# Designing a nanobody against a Lactococcus lactis DUF722 protein

Target, the DUF722 domain-containing protein from Lactococcus lactis: MSDKTDKLIEEYISGILDIKIKYRERELSLEGNNLSKDTILQMLKIRKDLFDDLMNMIKGQPIERIIISRFLYHLTWLEVGERLCLEESTARKKYYQFKKIVNEIFKKI

Starting nanobody (both chains are numbered sequentially): EVQLVESGGGLVQAGESLRLSCAASGSDFIPLSMGWYRQPPGKQREGVAAIRLFGTANYAESVKGRFAISKANAKNTVYLQMNSLRPEDTAVYYCKVRVQTEDYWGQGTQVTVSS

Modelled complex:
């Protein structure tokens, strides 16, 4: 990632975060460990819940399509702009604003 | 530490409305979830409604359509608008706030609905 925040967003959008949660749950179950007490699993679930909530807030807004195009379909910024009928600079600016929100919240948790 | 101040409880007639408030205060914290639980007389505490940091809300089936949860982020305050109250809504209502993995609870406020 250009930074950690890009990676966090990509992990969520691509489904990797869901896989990490499922893998950790299986690992703990095979070891007989208490899932509710595992710090790693709890932080992964907090990340998932925060992203689910945030994506619900932006549902139907242009930023939703920008994020999906960028991180699920791996479009370049030029291609995002073309697909969504936005100037590339506008798409980048909307993403930067979203990224600031993610960065500020995840720093505090 | 997070401190919770609940208000808005009382005695009302069936069919009337009440609005509960819960103000969370403390040094620089982010409430991941804020919500309301209730404990009816002689029963276990049950969830009523919760609202997440970015506004996703959920409700117990028994209150859907009658209760509405909302919040004022600038005030770290959550509200529960309770409409069309019924005698079975009588309970002590507790505010709950989640900060990271820790839950903080209010002292409870009595809501009594007479027929």
């Amino acid at each position: 990632m250009s930074d950690k925040t890009d990676k966090l967003i990509e992990e969520y959008i691509s489904g990797i975060l869901d896989i990490k949660i499922k893998y950790r749950e299986r690992e703990l179950s095979l070891e007989g460990n208490n899932l509710s007490k595992d710090t790693i699993l709890q932080m992964l679930k907090i990340r998932k819940d925060l992203f689910d909530d945030l994506m619900n807030m932006i549902k139907g807004q242009p930023i939703e399509r920008i994020i999906i195009s960028r991180f699920l379909y791996h479009l370049t910024w030029l291609e995002v702009g073309e697909r969504l009928c936005l100037e590339e600079s506008t798409a980048r600016k909307k993403y930067y604003q979203f990224k600031k929100i993610v960065n500020e919240i995840f720093k505090k948790i | 530490e997070v401190q919770l101040v609940e208000s808005g409880g009382g005695l009302v007639q069936a069919g009337e409305s009440l609005r509960l408030s819960c103000a969370a205060s403390g040094s620089d914290f982010i409430p991941l979830s804020m919500g309301w639980y209730r404990q009816p007389p002689g029963k276990q505490r049950e969830g009523v409604a919760a609202i997440r940091l970015f506004g996703t809300a959920n409700y117990a089936e028994s209150v859907k359509g009658r209760f509405a949860i909302s919040k004022a982020n600038a005030k770290n305050t959550v509200y529960l608008q309770m409409n069309s109250l019924r005698p079975e809504d009588t309970a002590v209502y507790y505010c709950k706030v989640r900060v990271q993995t820790e839950d903080y609870w209010g002292q409870g406020t009595q809501v009594t609905v007479s027929s």

All structures and binding effects here are computed estimates, and confirming them would take experiments.

## Trial 1: p.Leu32Ile and p.Glu102Asp

The nanobody takes p.Leu32Ile in CDR1 and p.Glu102Asp in CDR3, and it ranks worse than the starting design. Leu32 originally rests against the target's Leu50, while Glu102 makes no lasting contact. The variant cannot be placed reliably on the target, so its contacts offer no explanation, and neither substitution can be blamed alone. The starting design remains the running best.

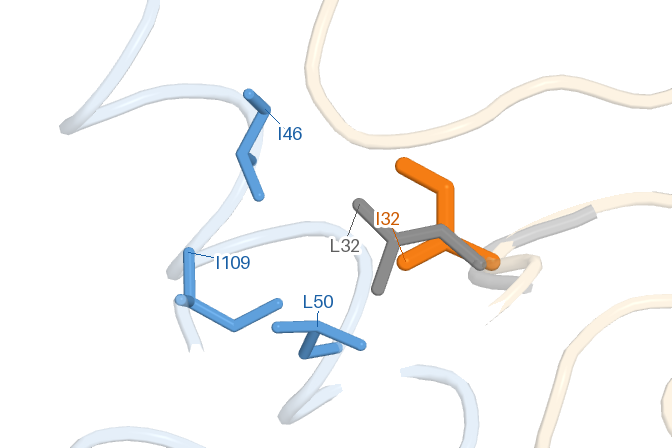
The p.Leu32Ile substitution near target Ile46, Leu50 and Ile109, with the old side chain gray, the new one orange and target residues blue. Each close-up shows one of several predicted models, with close polar atoms joined by dashes; some don't hold up in repeat predictions, and the text doesn't count them.

## Trial 2: p.Leu53Phe

With p.Leu53Phe in CDR2, the modelled interface improves. Like the leucine, Phe53 lies against the target's Ile105 and hydrogen-bonds through its backbone to the target's Asp53. The gains appear nearby: the binder's Ile30 now meets target Ile109, and its Phe54 meets target Leu50. The larger ring may fill this hydrophobic surface better and help seat its neighbours. This variant becomes the running best.

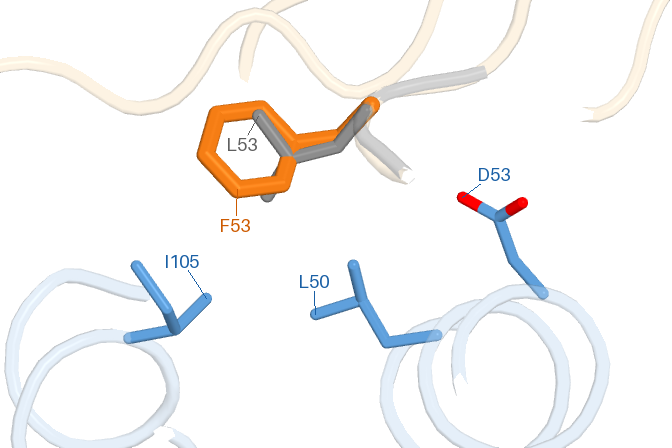
The p.Leu53Phe substitution with target Leu50, Asp53 and Ile105.

## Trial 3: p.Leu32Ile

Made alone on the running best, p.Leu32Ile lowers predicted affinity. Both side chains press against the target's Ile46 and Leu50, so the contacts do not explain the difference. Isoleucine branches closer to the backbone, which may make it a poorer fit despite its equal size. Leu32 stays.

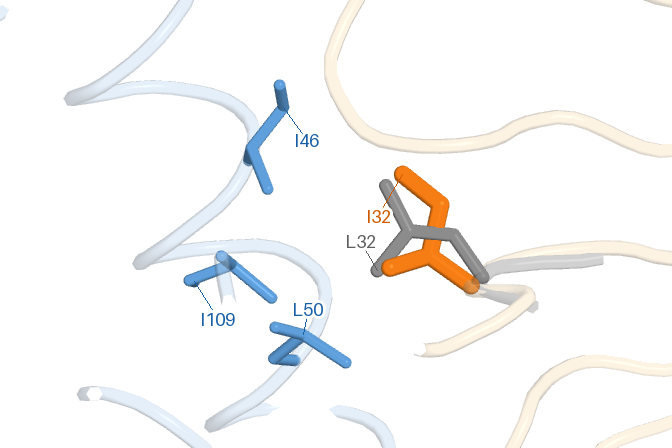
The p.Leu32Ile substitution beside target Ile46, Leu50 and Ile109.

## Trial 4: p.Arg52Lys and p.Arg98Gln

Combining p.Arg52Lys in CDR2 with p.Arg98Gln in CDR3 puts the design far ahead in the prediction. Arg52 lies against the target's Asp53 and hydrogen-bonds to the backbone of target Asp49. Lys52 keeps only the Asp53 contact, and with it a positive charge beside an acidic residue. Gln98 grazes target Ile46, where Arg98 had no consistent partner, and the binder's Thr101 loses its packing against target Gln42.

These shifts do not readily explain so large a gain. Removing a charge near hydrophobic Ile46 might help, but neither substitution is tested alone. Both are carried forward.

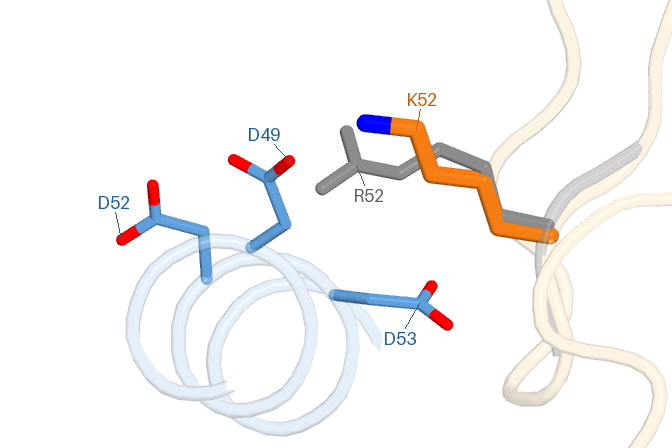
The p.Arg52Lys substitution with target Asp49, Asp52 and Asp53.

## Trial 5: p.Leu32Phe and p.Phe53Lys

Predicted affinity is much lower with p.Leu32Phe and p.Phe53Lys together. In the running best, Leu32 covers the target's Ile46 and Leu50, and Phe53 covers its Ile105. The variant has no dependable binding arrangement. A ring could crowd the first site, and a charge could be unwelcome at the second, but the effects cannot be separated. Both are dropped.

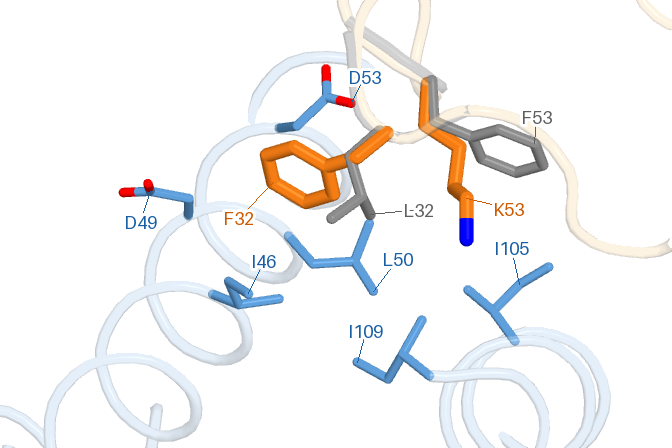
The p.Leu32Phe and p.Phe53Lys variant laid onto the earlier design's pose, with target Ile46, Leu50, Asp53 and Ile105.

## Trial 6: p.Thr101Tyr

The CDR3 substitution p.Thr101Tyr ranks worse than the running best. Thr101 only brushes the target's Gln42 and Ile46, whereas tyrosine settles against both. The added contact does not account for the decline, though it shows that touching more of the target need not improve a prediction. Threonine is retained.

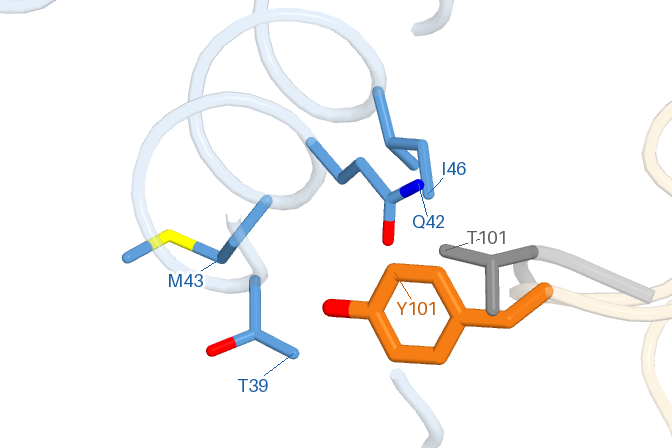
The p.Thr101Tyr substitution with target Thr39, Gln42, Met43 and Ile46.

## Trial 7: p.Phe53Gly and p.Phe54Tyr

When p.Phe53Gly is paired with p.Phe54Tyr, the modelled interface deteriorates sharply. Phe54 normally nestles among the target's Leu50, Asp53, Leu54, Met57, Ile101 and Ile105, and both phenylalanines hydrogen-bond to that Asp53 through their backbones. No convincing complex emerges for the variant. Glycine removes one ring, and tyrosine brings a hydroxyl into largely nonpolar surroundings, so either could be responsible. Neither is kept.

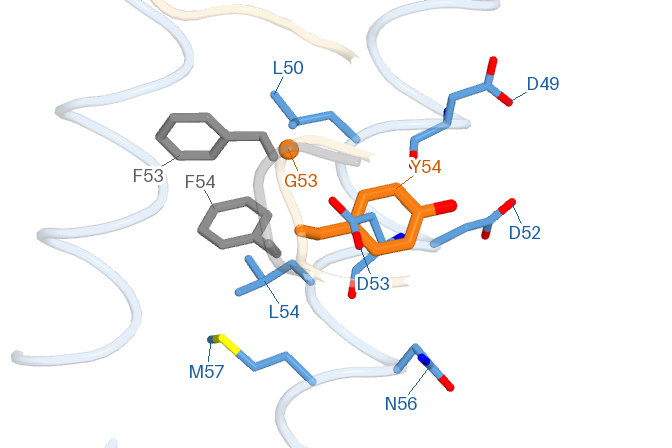
The p.Phe53Gly and p.Phe54Tyr variant laid onto the earlier design's pose, with target Leu50, Asp53, Leu54 and Met57.

## Trial 8: p.Gln100Tyr

With p.Gln100Tyr in CDR3, predicted affinity is essentially unchanged. Gln100 skims the target's Ile46, Lys108 and Ile109, while Tyr100 makes firmer contact with Ile46 alone. The binder's Thr101 returns to target Gln42, but its Asp28 loses a salt bridge to target Lys108. These changes may roughly cancel, and the running best keeps Gln100.

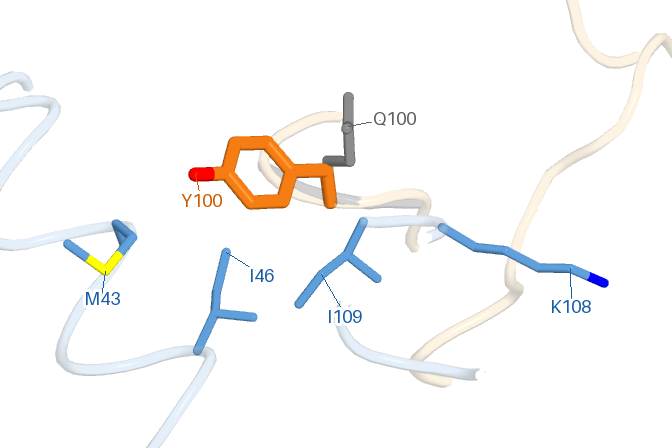
The p.Gln100Tyr substitution with target Met43, Ile46, Lys108 and Ile109.

## Trial 9: p.Phe53Gly

On its own, p.Phe53Gly comes out far behind in the prediction. Phe53 supplies a ring against the target's Ile105 and a backbone hydrogen bond to its Asp53, and with glycine the model finds no trustworthy placement. Glycine could in principle make the same bond, which suggests that the side chain matters, for packing or for steadying the loop. This substitution could by itself explain trial 7, leaving the effect of Tyr54 unknown. Phe53 stays.

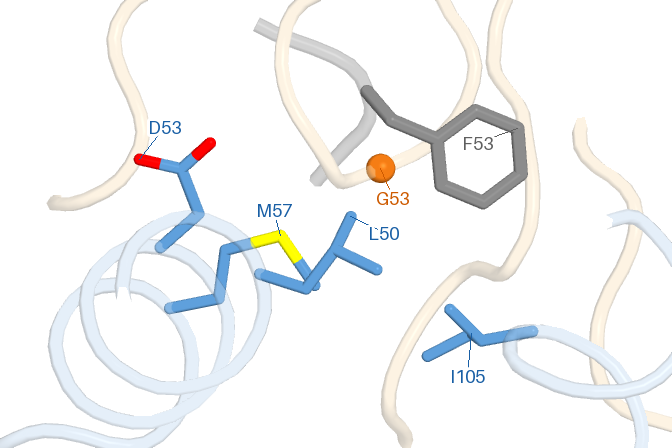
The p.Phe53Gly substitution with target Leu50, Asp53, Met57 and Ile105.

## Trial 10: p.Leu32Arg

The design carrying p.Leu32Arg ranks much worse. Arginine still lies along the target's Ile46 but gives up leucine's contact with Leu50. The binder's Phe54 also loses that target leucine, although Thr101 gains contact with target Gln42. A long, charged side chain seems poorly suited to this nonpolar patch, and it is not carried forward.

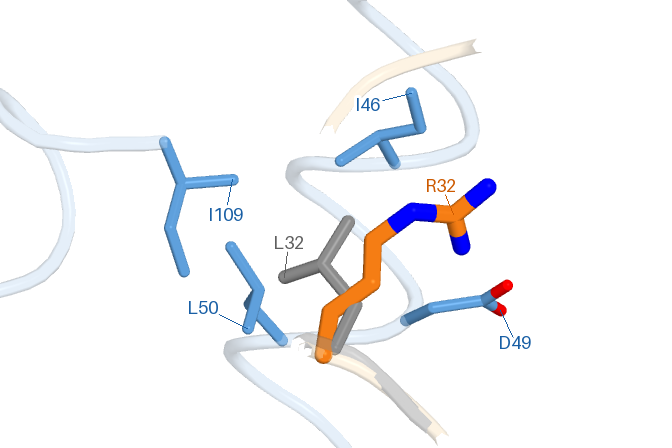
The p.Leu32Arg substitution with target Ile46, Asp49, Leu50 and Ile109.

## Trial 11: p.Leu32Val

Predicted affinity falls with p.Leu32Val. Where leucine sits firmly against the target's Ile46 and Leu50, the shorter valine only grazes Ile46 and Ile109. Taken with the isoleucine and arginine results, this suggests that the site needs leucine's reach and shape as well as its nonpolar character. The running best is unchanged.

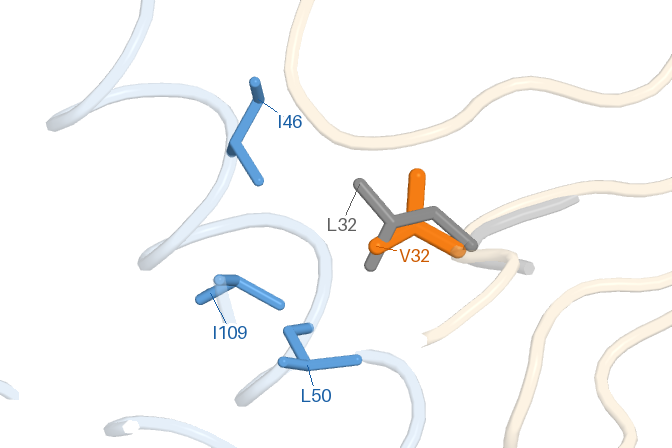
The p.Leu32Val substitution with target Ile46, Leu50 and Ile109.

## Trial 12: p.Ile30Val and p.Phe54Asn

Together, p.Ile30Val in CDR1 and p.Phe54Asn in CDR2 leave the design far behind in the prediction. Ile30 had rested on the target's Ile105, Lys108 and Ile109, and Phe54 had filled the hydrophobic patch around target Leu54 and Met57. How the variant would sit is uncertain. Replacing that ring with a small polar amide looks like the harsher change, but this is an inference, since Ile30 shrinks at the same time. Both are discarded.

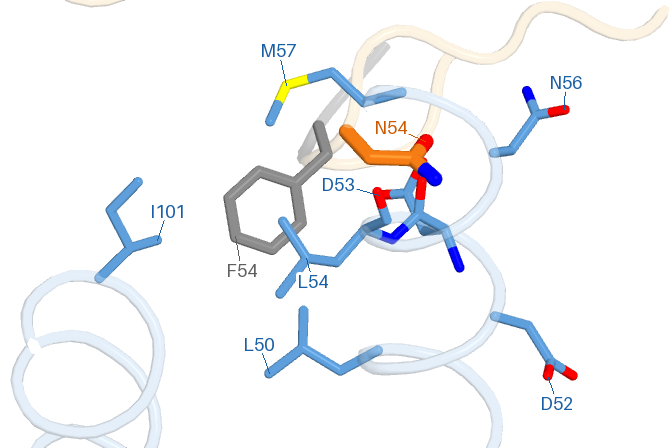
The p.Phe54Asn substitution, with the variant laid onto the earlier design's pose, near target Leu50, Asp53, Leu54, Met57 and Ile101.

## Trial 13: p.Phe53His

The modelled interface deteriorates with p.Phe53His. Histidine preserves both the backbone hydrogen bond to the target's Asp53 and the contact with its Ile105, so no lost partner explains the result. Its smaller, more polar ring probably makes a poorer hydrophobic cover. That would fit phenylalanine also outranking leucine and glycine here. Phe53 is retained.

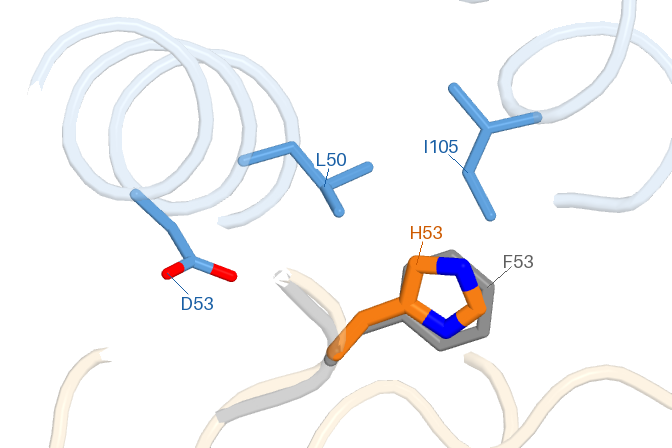
The p.Phe53His substitution with target Leu50, Asp53 and Ile105.

## Trial 14: p.Asp28Tyr

In CDR1, p.Asp28Tyr gives a lower predicted affinity. Asp28 forms a salt bridge with the target's Lys108, while tyrosine lies against the same lysine and hydrogen-bonds to it. The neutral contact apparently does not make up for the lost charge pairing, and Asp28 stays.

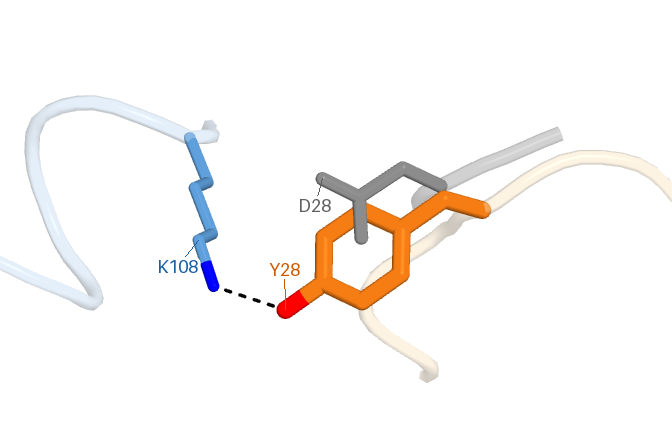
The p.Asp28Tyr substitution with target Lys108.

## Trial 15: p.Ile30Gly and p.Leu32Ile

A variant with p.Ile30Gly and p.Leu32Ile ranks worse. Gly30 gives up isoleucine's packing against the target's Ile105, Lys108 and Ile109, leaving only a slight touch on Lys108. Ile32 keeps target Ile46 and Leu50 and adds Ile109.

Elsewhere, the binder's Phe29 gains contact with target Lys108 and its Thr101 with target Ile46, while Asp28 loses its salt bridge and Phe54 loses target Leu50. Because p.Leu32Ile was already unfavorable alone, the cost of glycine is unclear. Neither is adopted.

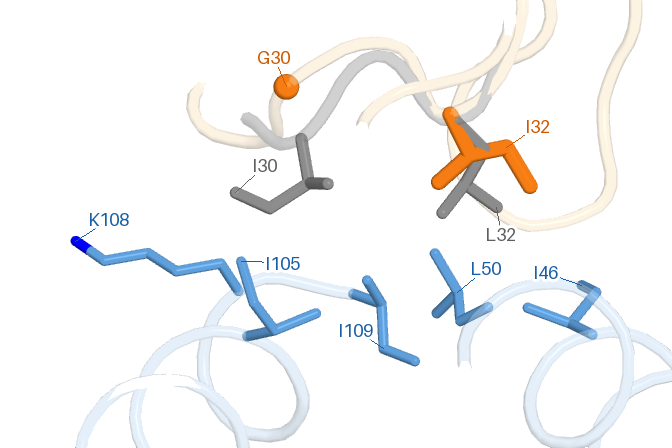
The p.Ile30Gly and p.Leu32Ile substitutions with target Ile46, Leu50, Ile105, Lys108 and Ile109.

## Trial 16: p.Phe29Arg

With p.Phe29Arg in CDR1, predicted affinity is higher. Phe29 has no stable partner in the running best, but arginine lies along the target's Lys108 and hydrogen-bonds to the backbone of Ile109, the last residue of the target sequence. Next door, the binder's Ile30 gains contact with target Leu50 and a backbone-to-backbone hydrogen bond with Lys108.

Arginine's length and hydrogen-bond donors may help secure the loop at the end of the target's helix, apparently outweighing the accompanying loss of the Asp28 salt bridge. This variant becomes the running best.

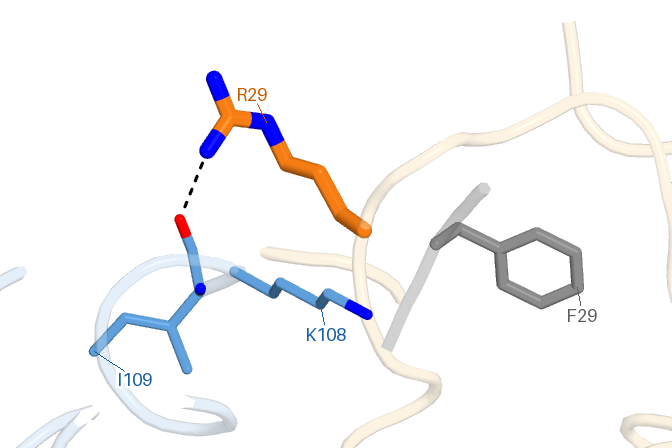
The p.Phe29Arg substitution with target Lys108 and Ile109.

## Trial 17: p.Thr56Asp

The CDR2 substitution p.Thr56Asp comes out behind in the prediction. Thr56 hydrogen-bonds through its side chain to the target's Asp53 and Asn56, and through its backbone to Asp53. Aspartate keeps only the backbone bond and puts a negative charge close to that target aspartate. Lost hydrogen bonds and repulsion probably both contribute, and Thr56 stays.

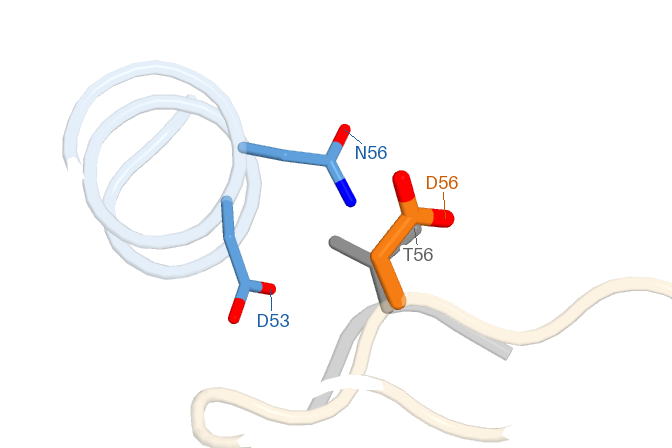
The p.Thr56Asp substitution with target Asp53 and Asn56.

## The overall best design

The best design comes from trial 16 and carries p.Phe29Arg, p.Arg52Lys, p.Leu53Phe and p.Arg98Gln. It ranks far better than the starting nanobody, and its interface is predicted with confidence.

Final sequence: EVQLVESGGGLVQAGESLRLSCAASGSDRIPLSMGWYRQPPGKQREGVAAIKFFGTANYAESVKGRFAISKANAKNTVYLQMNSLRPEDTAVYYCKVQVQTEDYWGQGTQVTVSS

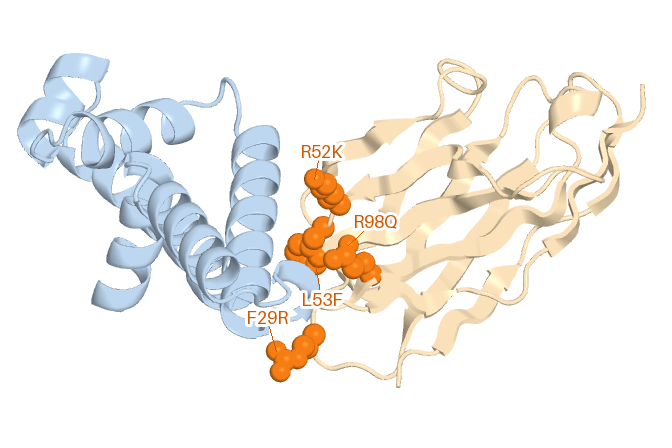
The whole final complex, with the target pale blue, the binder pale orange and side chains that differ from the start shown as orange spheres.

## What this target wants from a binder

The predictions favor hydrophobic cover for the target's helical surface. In CDR2, Phe53 rests on target Ile105, and Phe54 reaches target Leu50, Leu54, Met57, Ile101 and Ile105. In CDR1, Ile30 spans target Leu50, Ile105, Lys108 and Ile109, and Leu32 covers target Ile46. The evidence is clearest for phenylalanine at binder position 53 and leucine at 32, since positions 30 and 54 were changed only in pairs.

They also favor well-placed hydrogen-bond donors. The backbone of binder residues 53 to 56 bonds to the target's Asp53, with Lys52 alongside, and the Thr56 hydroxyl engages target Asp53 and Asn56. At the target's C-terminal end, Arg29 and the backbone of Ile30 bond to the main chain. Lys52 and Gln98 are favored as a pair, with their separate contributions unknown.

The predictions argue against glycine or histidine at binder position 53, against isoleucine, valine or arginine at 32, and against a negative charge at 56. Tyrosine at 28, 100 or 101 brings no predicted benefit, even though it packs against the target at each.